# Mutating a nanobody against a DUF3888 protein

The target is a DUF3888 domain-containing protein from Lacrimispora.

Target sequence: MINLSQNNLKDELILSLLNSYITSAINQYYNQYFNSELEVYNYENEVLDITSLNYLTVRIGVFPQIGAHNPVGYDRLTYIVDASGTAILQKYEHLASYEIPPHLKDTITKPLPRN

Starting nanobody, numbered sequentially along the chain: QVQLVESGGALVQPGGSLRLSCAASGFTSSLKSMRWYRQAPGKEREWVAAINVRTGFTTYEDSVKGRFTISRDDARNTVYLQMNSLKPEDTAVYYCAARPRVDRGSYTPDDLFFHWGQGTQVTVSS

A model of the two together, with the target as the first chain:
Amino acid sequence: MINLSQNNLKDELILSLLNSYITSAINQYYNQYFNSELEVYNYENEVLDITSLNYLTVRIGVFPQIGAHNPVGYDRLTYIVDASGTAILQKYEHLASYEIPPHLKDTITKPLPRN
Amino acid sequence: QVQLVESGGALVQPGGSLRLSCAASGFTSSLKSMRWYRQAPGKEREWVAAINVRTGFTTYEDSVKGRFTISRDDARNTVYLQMNSLKPEDTAVYYCAARPRVDRGSYTPDDLFFHWGQGTQVTVSS
């Protein structure tokens, strides 16, 4: 039996609302490595943490992909979210690089960082 | 040890149906997503369908929409691909892939990799 919790739905909502911010940050980082834009698919991404010590802060784990659903890496993004709902990227961490399928290697302009 | 095992591939006539299974074992945490890919002879592997196993959200490649359905059996940690109205163009080795949830407090790069099965052959021909 599938048990869909309100927390799972809230995470999906957060990812949807942040999607344009995440996509922009991903492509800003990966433009140095690829000549094509990357895709961000919410079904792979995770809300890792939400804290409110000094500011409302959201940490997101992102698996950017190229072509049809080919993951290229894992990145962790930290956003400060203000009262207007504007998100400001506080930190970008590239944590893993994956092997690129041979048919997509022409999209690579610079080797990805080693793990 | 993490393992994905596909089954259900067969020879079927055009217009027929098949149900593929992907059984996952050895994961220490719950899964985040499962996906189906396929690779036809002489072609690159292409994505077919995905399910977010936490929310039940599904998504499909355009050429299979309305014909294929991805679903899960929570009790057995198993995902299915119901393939209806099969066409010769659907002939391929079908692979499943899965990824566990990433806990906020700990991870290793190896925990982030997608895990792949060995594939099951589907042949659609008269």

All structures and binding effects here are computed predictions, not experimental measurements.

## CDR3 and CDR2 beside the target's tyrosines

Step 1 makes F113K in the binder's CDR3, and predicted affinity is essentially unchanged. Phe113 rests against target Tyr98, whereas lysine only grazes that ring, and CDR2 loses hydrogen bonds to target Asn8 and Glu12. These contacts appear dispensable. The starting design remains the baseline, which is replaced only when a variant ranks better.

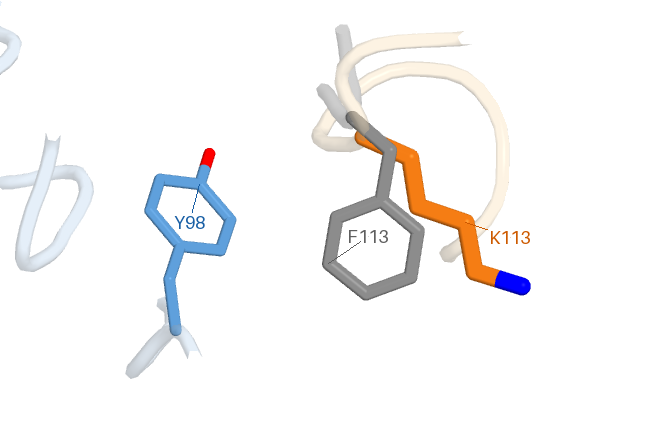
F113K beside target Tyr98, with the old side chain gray, the new one orange and the target blue. Only one of the repeated predictions is pictured each time, with dashes for its possible hydrogen bonds; the discussion ignores those that don't recur across predictions.

Step 2, L112V in CDR3, gives a predicted gain and becomes the baseline. Like leucine, the shorter valine lies against target Tyr74 and hydrogen-bonds through its backbone to target Tyr98. Elsewhere, binder Arg54 loses a salt bridge to target Asp11. The contacts do not explain the gain.

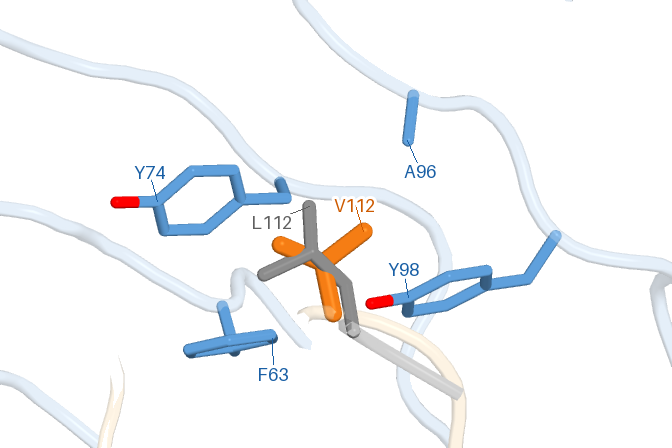
L112V among target Phe63, Tyr74, Ala96 and Tyr98.

Step 3 introduces N52L in CDR2, and predicted affinity falls sharply. Asn52 sits against target Tyr43, but with leucine the model finds no reliable placement for the binder. A branched, nonpolar side chain may fit poorly where a small amide is accepted. Asn52 stays.

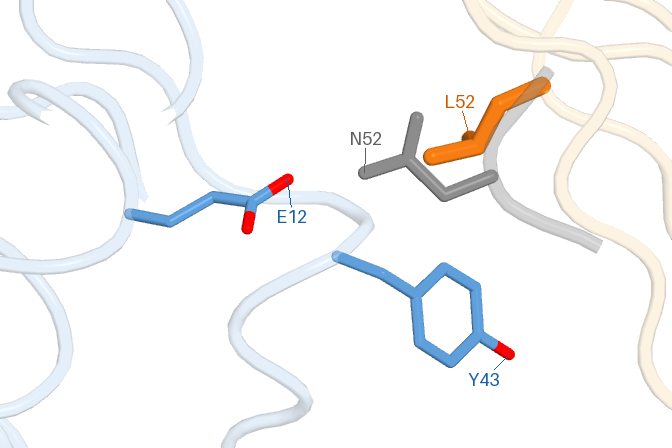
N52L near target Glu12 and Tyr43.

Step 4 combines A50F and G56F in CDR2, and the design ranks worse. Phe50 extends alanine's contact with target Tyr43 to Glu44, while position 56 has no stable partner before or after. Meanwhile, binder Ser33 loses its hold on target Tyr43 and Glu44, and binder Lys32 loses its salt bridge to target Glu12. The ring at position 50 may crowd CDR1, although the two mutations cannot be judged separately. Neither is kept.

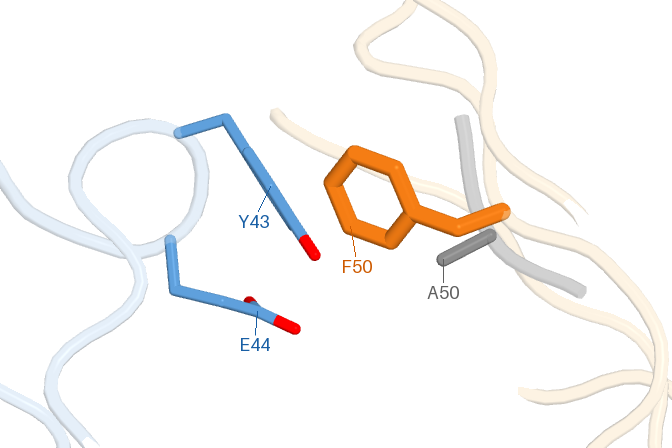
A50F beside target Tyr43 and Glu44.

## The CDR1 face and the flanking loops

With K32Y in CDR1, step 5 improves the modelled interface and sets a new baseline. Tyrosine gives up lysine's salt bridge to target Glu12 but keeps the hydrogen bond to the backbone of target Asn45, lying along Glu44, Asn45 and Glu46. Binder Asn52, Arg54 and Arg104 gain hydrogen bonds, while Ser33 and Arg35 lose some packing. A broad ring may seat this loop better than a flexible chain, even beside acidic residues.

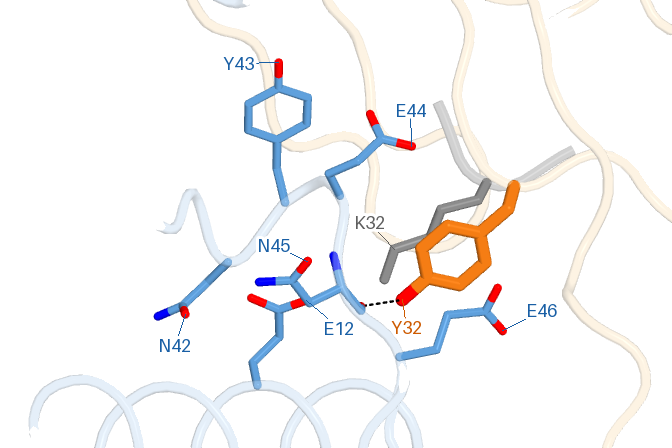
K32Y with target Glu12 and the stretch from Asn42 to Glu46.

Step 6 makes the neighbouring mutation S33T, and predicted affinity rises. Threonine preserves serine's hydrogen bond to target Glu44 and adds packing against target Tyr43 and Glu44. Binder Phe113 also reaches target Ala96. The extra methyl group plausibly fills a small space without displacing the hydroxyl. Thr33 joins the baseline.

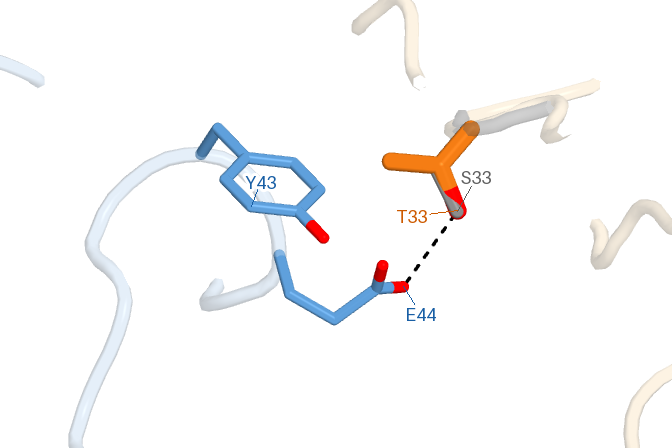
S33T beside target Tyr43 and Glu44.

Step 7 pairs R54T in CDR2 with F113K in CDR3, and by the model the design is more likely to bind. Arg54's hydrogen bonds to target Asn8 give way to a glancing contact. Lys113 only brushes target Tyr98, where phenylalanine lies against both Ala96 and Tyr98. Binder Pro109, however, now meets target Ala96 and Asn115, suggesting that CDR3 settles differently. F113K alone is neutral in step 1, but on a different baseline, so the credit belongs to the pair. Both are carried forward.

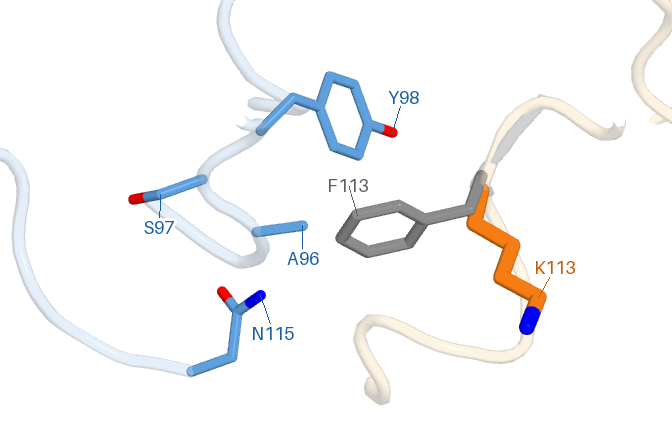
F113K among target Ala96, Ser97, Tyr98 and Asn115.

Step 8, R35K in CDR1, leaves the ranking about level. Arginine forms a salt bridge with target Glu44, hydrogen-bonds to target Tyr43, Gln65 and the His69 backbone, and touches Pro71. Lysine retains only the salt bridge, which suggests that charge matters more here than the surrounding network. The baseline keeps Arg35.

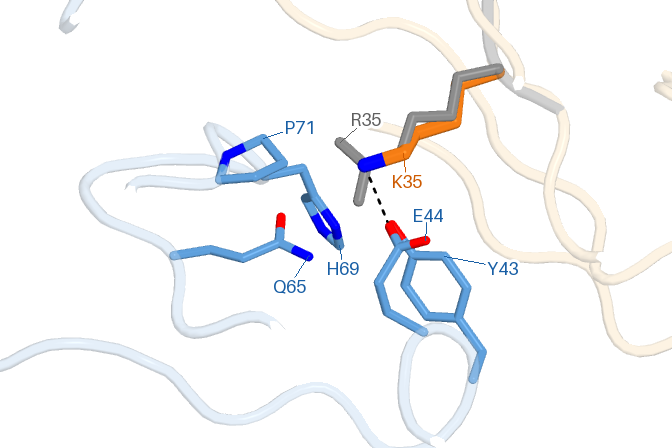
R35K with target Tyr43, Glu44, Gln65, His69 and Pro71.

Step 9 makes the reversion Y32K and incurs a predicted loss. Lysine still touches target Glu46 but lacks tyrosine's hydrogen bond to the Asn45 backbone. In CDR3, Arg101 loses its salt bridge to target Glu46, and Arg104 its backbone hydrogen bond to target Arg76. The result agrees with step 5, and Tyr32 stays.

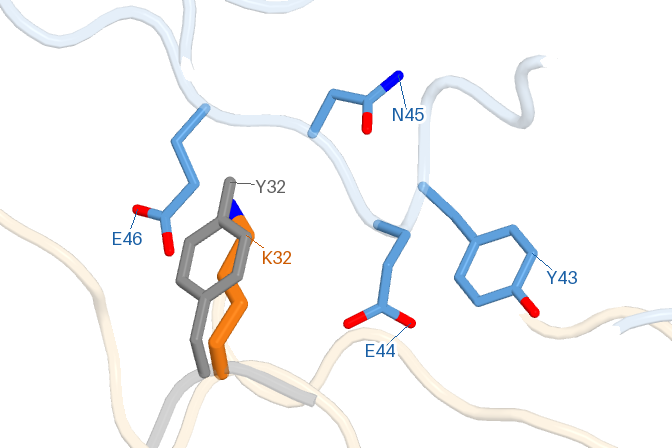
Y32K along target Tyr43, Glu44, Asn45 and Glu46.

In step 10, Y32I makes the modelled interface deteriorate severely. Isoleucine also keeps the contact with target Glu46 and loses the bond to Asn45. Binder Arg104 trades target Arg76 for the backbones of Val47 and Leu48, and binder Pro109 leaves target Ala96. Hydrophobicity alone seems insufficient at position 32, and a branched side chain may be a poor substitute for a flat ring. The mutation is dropped.

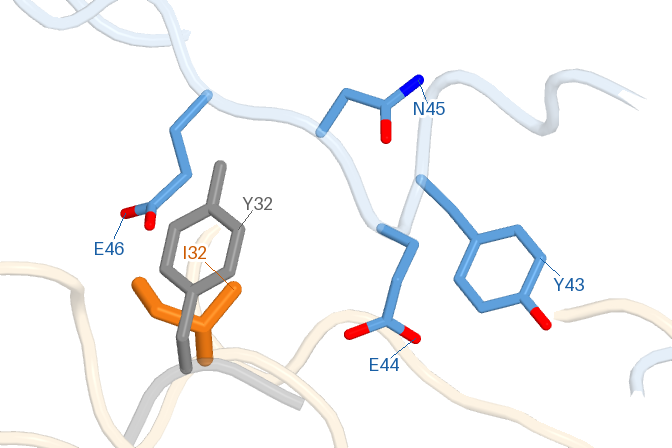
Y32I along target Tyr43, Glu44, Asn45 and Glu46.

## CDR3 near the target's C-terminus

Step 11 introduces P109G, with no appreciable predicted gain or loss. Glycine abandons proline's contacts with target Ala96 and Asn115. Binder Val102 and Arg104 pick up target Leu48, while Arg104 releases target Arg76. Either the proline contacts contribute little or the rearrangement offsets their loss. The baseline retains Pro109.

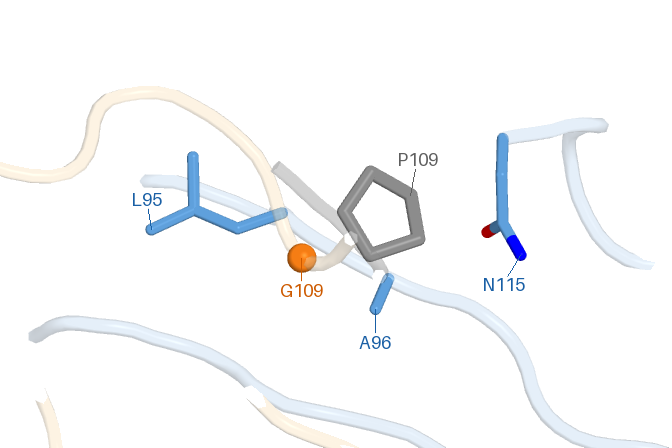
P109G near target Leu95, Ala96 and Asn115.

## Around target Glu44, Glu46 and Phe63

Step 12 makes T33H in CDR1, and the design ranks far worse. Histidine reproduces threonine's packing against target Tyr43 and Glu44 and its hydrogen bond to Glu44. However, binder Arg35 loses contact with target Tyr43 and Pro71, and binder Arg104 with target Arg76. Similar losses are tolerated in steps 8 and 11, so they hardly explain this result. The ring may simply be too large for the site, and Thr33 stays.

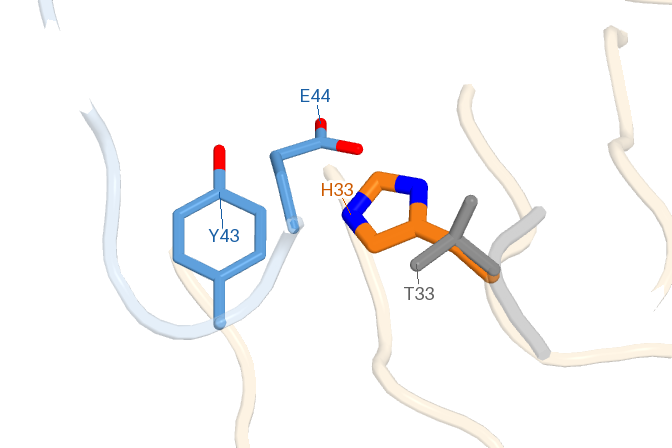
T33H beside target Tyr43 and Glu44.

Step 13, R99G in CDR3, brings a large predicted loss and is discarded. Arg99 forms salt bridges with target Glu44 and Glu46, hydrogen-bonds to the Glu44 backbone and leans on target Phe63. With glycine, the model cannot place the binder with confidence. The mutation probably removes an electrostatic anchor and may also loosen the loop.

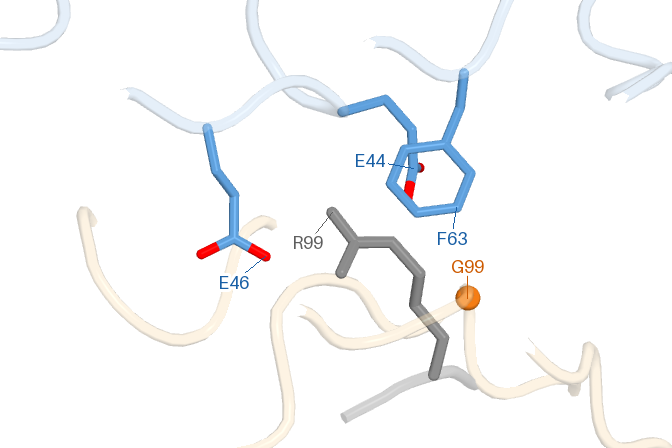
R99G laid onto the baseline's pose, with target Glu44, Glu46 and Phe63.

Step 14 tries R99L, and predicted affinity falls steeply. Leucine keeps the contact with target Phe63 and adds Tyr98, but cannot form salt bridges. Binder Tyr32 gains contacts with target Glu44 and Phe63, while binder Val102 loses its hold on target Glu46 and Phe63. Nonpolar packing apparently cannot replace the charge pairing, so the baseline stands.

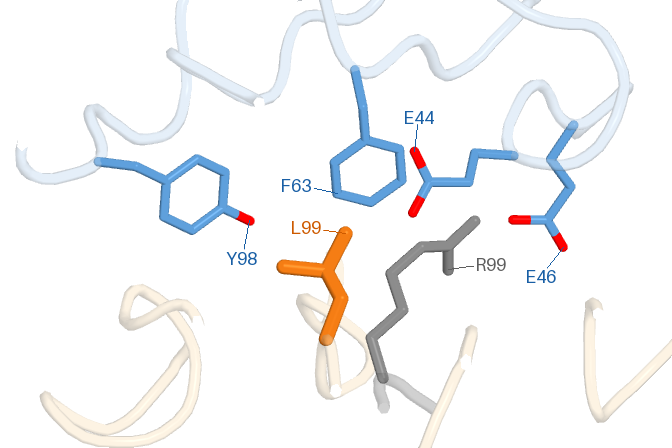
R99L among target Glu44, Glu46, Phe63 and Tyr98.

Step 15 combines V102L and F114L in CDR3, making the design less likely to bind, by the model. Leu102 keeps valine's contacts with target Glu46, Phe63 and Tyr74 and adds Leu48. Leu114 touches only target Pro71, whereas phenylalanine also spans Glu44, Phe63 and Tyr98. Lost aromatic packing is a plausible cause, but neither mutation is tested alone. Both are set aside.

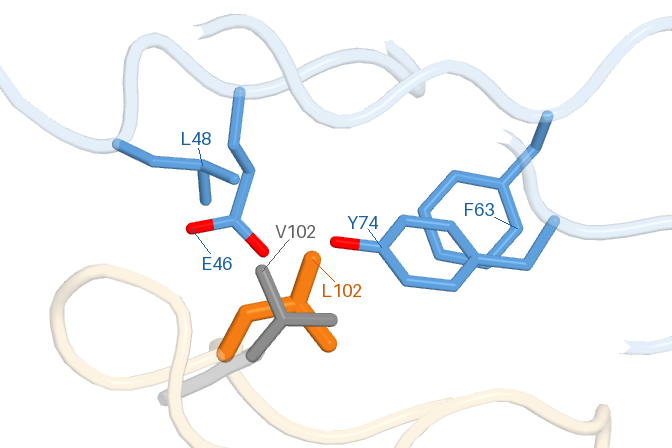
V102L among target Glu46, Leu48, Phe63 and Tyr74.

With R99N in step 16, the modelled interface deteriorates greatly. Asparagine hydrogen-bonds to target Glu44 and touches Phe63, but arginine's salt bridges disappear. Binder Thr33 also loses its hydrogen bond to target Glu44, and binder Arg35 its bonds to target Tyr43 and Gln65. Together, the replacements at position 99 suggest a need for both reach and positive charge. Arg99 stays.

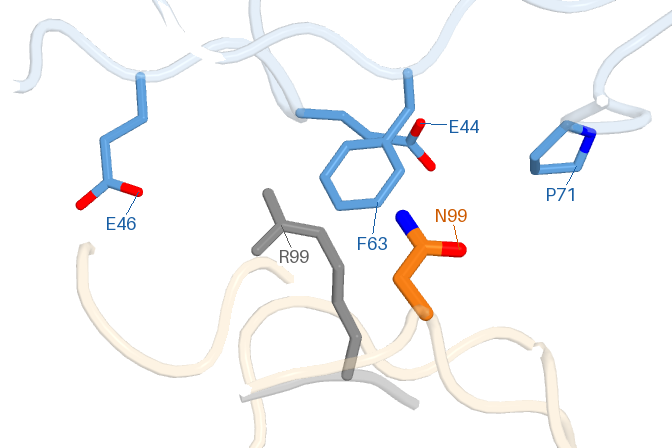
R99N among target Glu44, Glu46, Phe63 and Pro71.

## The whole interface

The best design is the baseline from step 7, carrying K32Y, S33T, R54T, L112V and F113K. It ranks far better than the start, and its interface is predicted with confidence.

Final sequence: QVQLVESGGALVQPGGSLRLSCAASGFTSSLYTMRWYRQAPGKEREWVAAINVTTGFTTYEDSVKGRFTISRDDARNTVYLQMNSLKPEDTAVYYCAARPRVDRGSYTPDDVKFHWGQGTQVTVSS

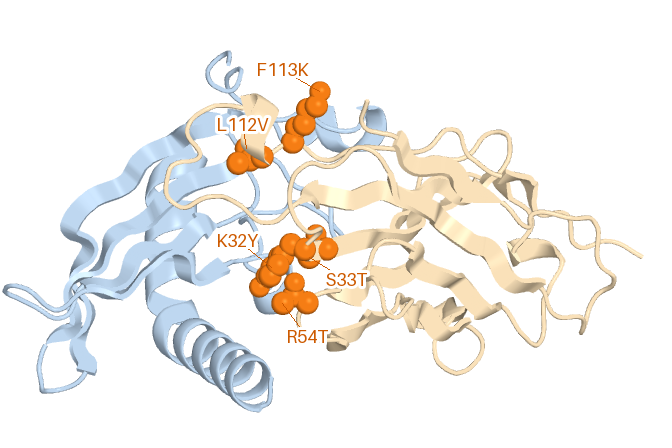
The final complex, with the target pale blue, the binder pale orange and side chains that differ from the start as orange spheres.

The predictions favor a binder built around the target's stretch from Tyr43 to Glu46. Binder Arg99 pairs with both glutamates, and position 35 reaches target Glu44 with either arginine or lysine. Nearby, the model prefers a flat tyrosine at binder position 32, a compact threonine at 33 and a small polar asparagine at 52. Against the target's Phe63, Pro71, Tyr74 and Tyr98, it favors nonpolar CDR3 residues: valine at 112, and Val102 together with Phe114. Binder positions 109 and 113 appear more tolerant.

The changes to avoid, by the model, are neutral replacements for Arg99, isoleucine or lysine at 32, histidine at 33 and leucine at 52, along with the paired phenylalanines at 50 and 56 and the paired leucines at 102 and 114.